Tuning a minibinder against a MazZ domain

A tyrosine on one of the target's loops stands out at this site, with residues from two of the binder's helices gathered around it. The target is a dATP/dGTP diphosphohydrolase MazZ domain-containing protein from Gammaproteobacteria, and the binder is a 64-residue design with three helices.

Target sequence: MMREDTYPGLEADDFGGMTPIGNTIRDAWAFGLLPEGETCGGWTLRALQRVHEQVVAVWEDCEYDTARLPAEWRAAHERIHMAAIARALELGWKPEERELPPVPKPGGRD

Starting binder: EDRYRRLYRRVEPYATEREREAFERLLRRLEEARKAGDPERAFRVGLRIIGLADIVEFRARLAR

Co-folded model of the target and the binder:
Amino acid sequence: MMREDTYPGLEADDFGGMTPIGNTIRDAWAFGLLPEGETCGGWTLRALQRVHEQVVAVWEDCEYDTARLPAEWRAAHERIHMAAIARALELGWKPEERELPPVPKPGGRD
Amino acid sequence: EDRYRRLYRRVEPYATEREREAFERLLRRLEEARKAGDPERAFRVGLRIIGLADIVEFRARLAR
Repeated sequence: MMREDTYPGLEADDFGGMTPIGNTIRDAWAFGLLPEGETCGGWTLRALQRVHEQVVAVWEDCEYDTARLPAEWRAAHERIHMAAIARALELGWKPEERELPPVPKPGGRD
Repeated sequence: EDRYRRLYRRVEPYATEREREAFERLLRRLEEARKAGDPERAFRVGLRIIGLADIVEFRARLAR
């Protein structure tokens, strides 16, 4: 766009945010970097870059190992991402079937 | 070919050394969970692999 690029918000993103940007936002919720429920609608990509840098710093500090996260953040991270997957499945998102265990889906299939 | 290894190959050129090491570790954990017959653990590890790939892809997009 000629305008500064902005993010349309999680609800407008593919399958409720099953994208790199959407995943970053949900990590930010879990780590207390954004209020849970903030969809970032209308945010510039530069603003989201700053959030991304903070999220990366958290992951680097724990060597990308969820067991190293504070227990509160680990529990929130699991809850938040599980809910996102459930919503995405309702919208028709089709994860890779071969290597993933069953996830909550409408009708129990891809 | 394993979808997670295919995902790793797609994002690897944009990953830092730490991220590549994390991918390798997560791929090993996924294999261990499968051999142990532990689908809940395999699912959680798979989520981590996807999440790490998303972090790398977001960085690659911003660098463009």

Every structure and outcome here is computed, and none has been checked by experiment. Each mutant is compared with the template, the best design so far, and its mutation is carried forward only if it improves on that template.

Binder Arg44, on the third helix, has no lasting contact with the target. Does arginine 44 to glutamine make a stronger or weaker binder? Weaker, the prediction says. Gln44 finds no partner either, and although binder Arg3 and Arg48 gain contacts, nothing in those changes explains the loss.

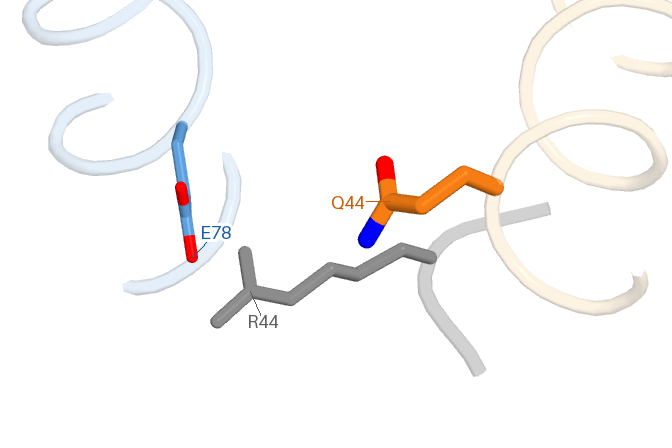
Arginine 44 to glutamine near target Glu78, with the old side chain gray, the new one orange and the target blue. In every panel, a dashed line is a polar contact in that particular model; the text follows the consensus of the predictions, so the two can differ.

On the same helix, Arg59 grazes target His52 and Val56. What is the call on arginine 59 to methionine: keep, cut or indifferent? Cut, as predicted binding worsens. Met59 rests against target Gln49 and His52, and binder Phe58 also reaches Gln49. Extra contact is evidently not enough, and the lost positive charge may matter on this acidic target.

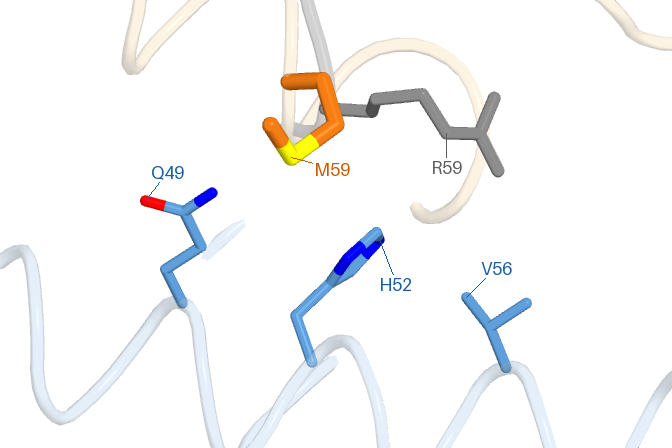
Arginine 59 to methionine, with target Gln49, His52 and Val56.

Ile55, also on the third helix, leans on target Trp59 and shares a backbone hydrogen bond with target His52. How would isoleucine 55 to tyrosine change engagement with the target? It sharply weakens predicted engagement. The mutant has no reliable bound arrangement to inspect, but a long, rigid ring probably cannot fit where the compact isoleucine sits.

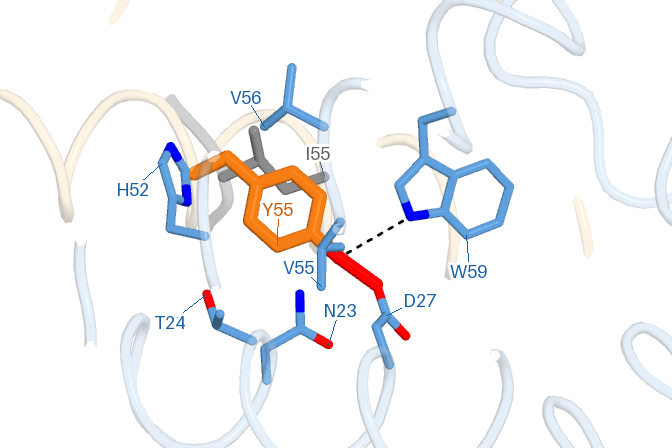
Isoleucine 55 to tyrosine, with target Asn23, Thr24, Asp27, His52, Val55, Val56 and Trp59.

On the first helix, Arg6 lies near another positive charge, target Arg98. Does arginine 6 to histidine make the binder less sticky? No, it is predicted to be about equally sticky. His6 holds no contact, and binder Phe58 slips off target Pro20. Any relief from repulsion seems small or offset.

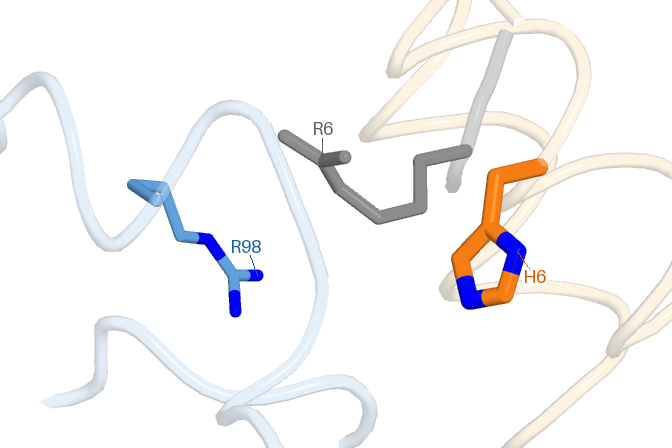
Arginine 6 to histidine, with target Arg98.

The binder ends in Arg64, which has no stable partner on the target. Is arginine 64 to glutamine good or bad for binding? Good, by the prediction, and this mutant becomes the template. Gln64 only brushes target Met1, while far away binder Arg3 gains a hydrogen bond to the backbone of target Leu100. These small changes offer no clear reason for the gain.

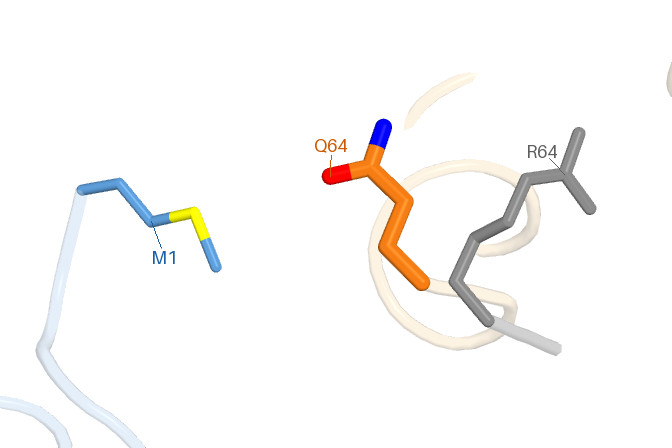
Arginine 64 to glutamine, with target Met1.

In this template, Asp54 on the third helix touches target Pro20 and Asn23, hydrogen bonds to Asn23 and forms a salt bridge with target Arg98. Should aspartate 54 to methionine be a priority to make? Yes, predicted binding rises, and the mutation joins the template.

Met54 gives up both polar bonds but lies across target Met18, Thr19, Pro20 and Asn23. A flexible, greasy side chain likely suits this partly nonpolar patch better than a carboxylate, which is costly to strip of water. Elsewhere, binder Arg3 moves from target Leu100 to Glu96, Gly51 regains a backbone hydrogen bond to Asn23, and Phe43 and Ile50 lose some packing.

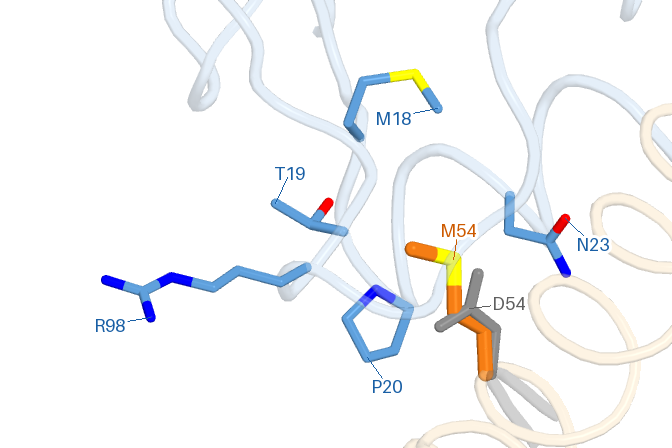
Aspartate 54 to methionine, with target Met18, Thr19, Pro20, Asn23 and Arg98.

Next door, binder Ala53 makes no lasting contact. Is the alanine 53 to serine mutant stronger or weaker? Neither, as it is predicted to be on par with the template. Ser53 hydrogen bonds to target Arg98, but that bond may be worth little more than the bonds to water it replaces.

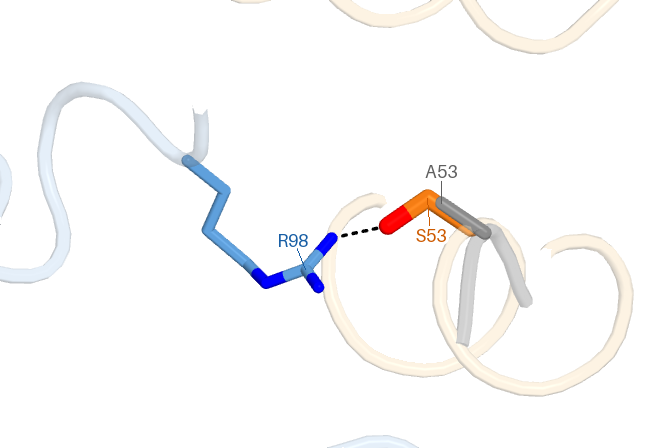
Alanine 53 to serine, with target Arg98.

Phe43, early in the third helix, now only skims target Met82 and Ile85. Keep, cut or indifferent on phenylalanine 43 to isoleucine? Indifferent, since predicted binding is flat. Ile43 has no regular contact with the target, which suggests that the ring's light touch contributes little.

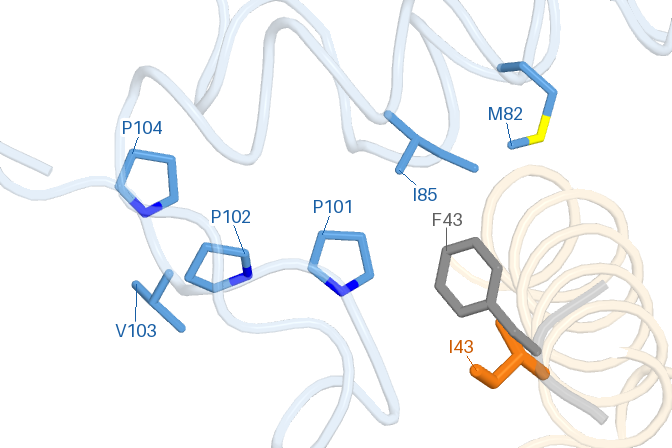
Phenylalanine 43 to isoleucine, with target Met82, Ile85 and Pro101 through Pro104.

Gly51, midway along the third helix, meets the target only through its backbone hydrogen bond to Asn23. What does glycine 51 to phenylalanine do to engagement? It strengthens predicted engagement, giving a new template.

Phe51 keeps the backbone bond and settles against target Met18, Asn23, His81 and Ile85. The ring probably fills a space that glycine leaves empty, and replacing glycine may also steady the helix. Farther off, binder Thr16 gains a hydrogen bond to target Glu60, and Arg18 presses against Glu60 and Glu63.

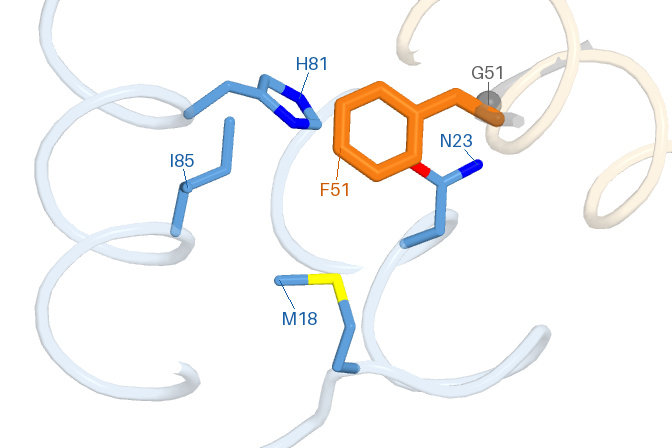
Glycine 51 to phenylalanine, with target Met18, Asn23, His81 and Ile85.

That Arg18, on the second helix, hydrogen bonds to the backbone of target Glu60 and lies against Glu60, Glu63 and Tyr64. Is the binder less sticky after arginine 18 to lysine? No, the prediction is much the same. Lys18 keeps all those contacts, so either long, positive side chain appears to suit this acidic stretch.

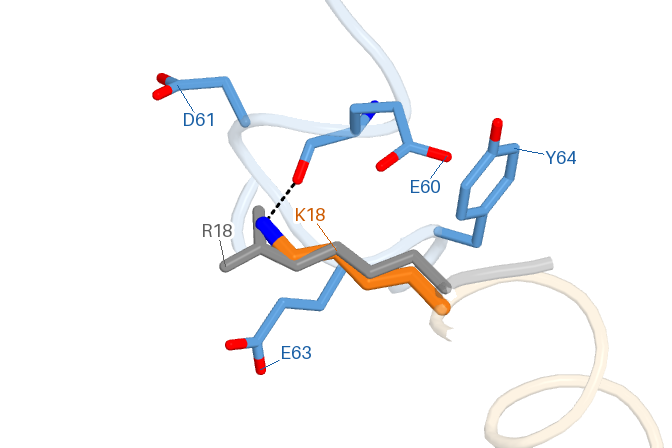
Arginine 18 to lysine, with target Glu60, Asp61, Glu63 and Tyr64.

Leu7, on the first helix, has no consistent contact with the target. Good or bad for binding: leucine 7 to isoleucine? Neither, in the model. Ile7 reaches target Leu100, but this nonpolar contact at the margin of the site seems to add little.

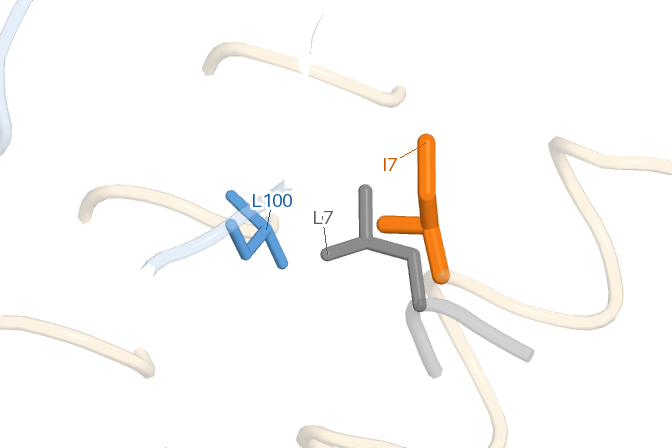
Leucine 7 to isoleucine, with target Leu100.

Binder Phe51 sits among target Met18, Asn23, His81 and Ile85. Does phenylalanine 51 to threonine deserve priority? No, predicted binding falls. Thr51 still touches Asn23 and keeps the backbone bond, but loses Met18, His81 and Ile85. Glycine and threonine both make that bond and both trail phenylalanine, which points to the ring's packing as the advantage.

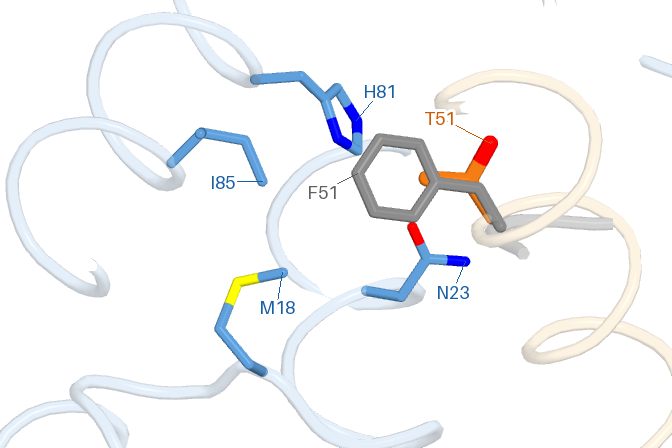
Phenylalanine 51 to threonine, with target Met18, Asn23, His81 and Ile85.

Late in the third helix, Phe58 nestles against target Pro20, Ile21, Thr24, Leu48 and His52. Is phenylalanine 58 to leucine stronger or weaker than the template? The two are predicted to be about level. Leu58 loses Leu48 but holds the rest, while binder Leu62 picks up His52 and Arg61 reaches target Pro104. This pocket apparently accepts nonpolar bulk without needing a ring.

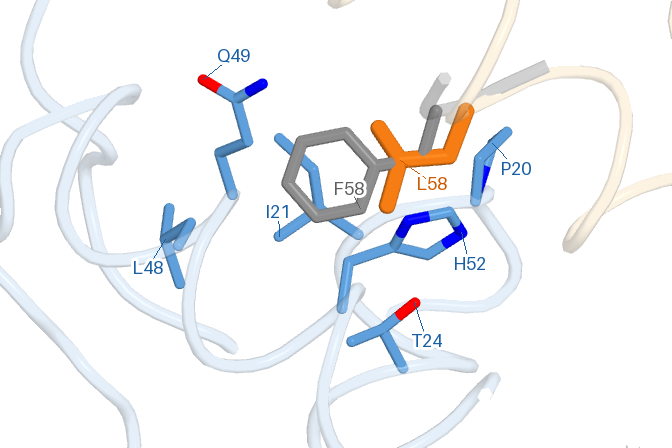
Phenylalanine 58 to leucine, with target Pro20, Ile21, Thr24, Leu48, Gln49 and His52.

Arg10, on the first helix, forms no lasting contact with the target. What is the call on arginine 10 to serine? Indifferent, with predicted binding flat. Ser10 just grazes target Leu100, so neither side chain seems to matter much to the interface.

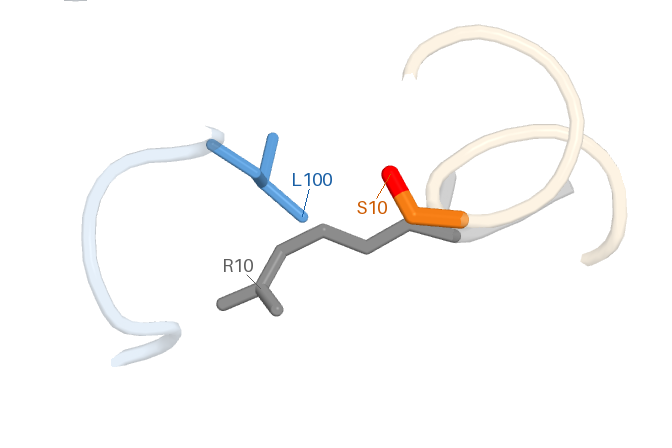
Arginine 10 to serine, with target Leu100.

Near the start of that helix, Arg3 lies against target Arg98 and hydrogen bonds to its backbone, despite their like charges. How does arginine 3 to proline affect engagement? It leaves predicted engagement essentially unchanged. Pro3 makes only glancing contact with target Glu96. The lost bond and the lost repulsion may cancel, and a helix often tolerates proline in its first turn.

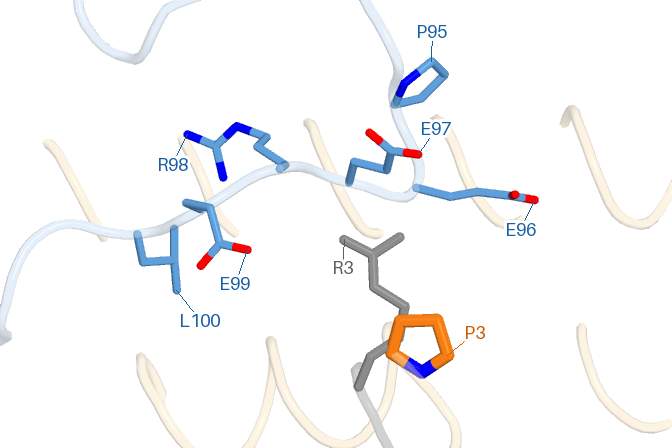
Arginine 3 to proline, with target Pro95, Glu96, Glu97, Arg98, Glu99 and Leu100.

In the current template, binder Phe43 has no dependable contact left. Does phenylalanine 43 to aspartate make the binder less sticky? No, it is predicted to stick about as well. Asp43 also stays clear of the target, while binder Glu57 gains a salt bridge with target Arg98. With isoleucine and aspartate both tolerated, this position probably carries little of the interface.

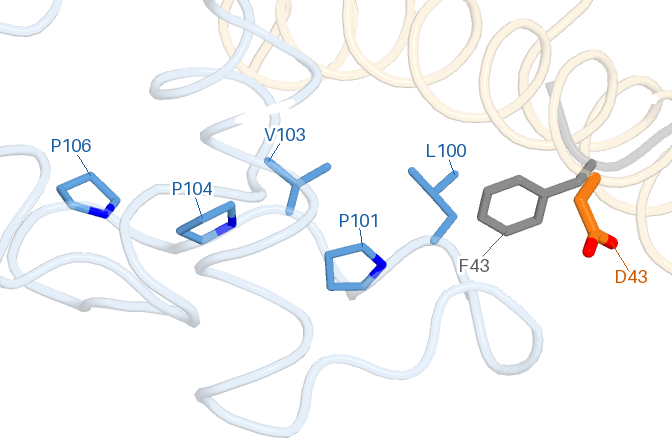
Phenylalanine 43 to aspartate, with target Leu100, Pro101, Val103, Pro104 and Pro106.

The best design combines arginine 64 to glutamine, aspartate 54 to methionine and glycine 51 to phenylalanine. It is predicted to bind far better than the starting design, with a confidently modelled interface.

Final binder: EDRYRRLYRRVEPYATEREREAFERLLRRLEEARKAGDPERAFRVGLRIIFLAMIVEFRARLAQ

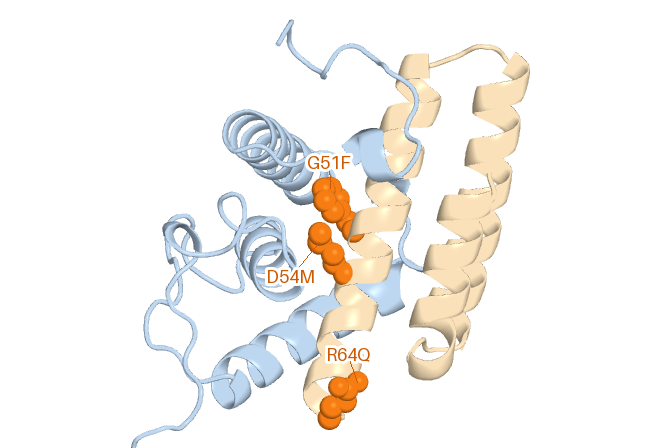
The final complex, with the target pale blue, the binder pale orange and the side chains that differ from the start shown as orange spheres.

For this target, the predictions favor a third helix with a well-fitted nonpolar face. That means a large ring at binder position 51 against target Met18, His81 and Ile85, methionine at 54 across target Met18 to Asn23, compact isoleucine at 55 against target Trp59, and phenylalanine or leucine at 58 by target Pro20 and His52. Beside that face, binder Glu19, Ala22 and Leu52, all untested, surround target Tyr64, and either arginine or lysine at 18 suits the neighboring glutamates. Glutamine is preferred to arginine at the binder's last position, for unclear reasons.

The predictions argue against tyrosine at 55 above all, and also against small residues at 51, aspartate at 54, and trading the arginines at 44 and 59 for glutamine and methionine. Positions 3, 6, 7, 10, 43 and 53 tolerate the changes tried, and new contacts with target Arg98 or Leu100 do not reliably help. The clearest predicted gains come from covering the target's surface around Met18 and Asn23 with nonpolar side chains.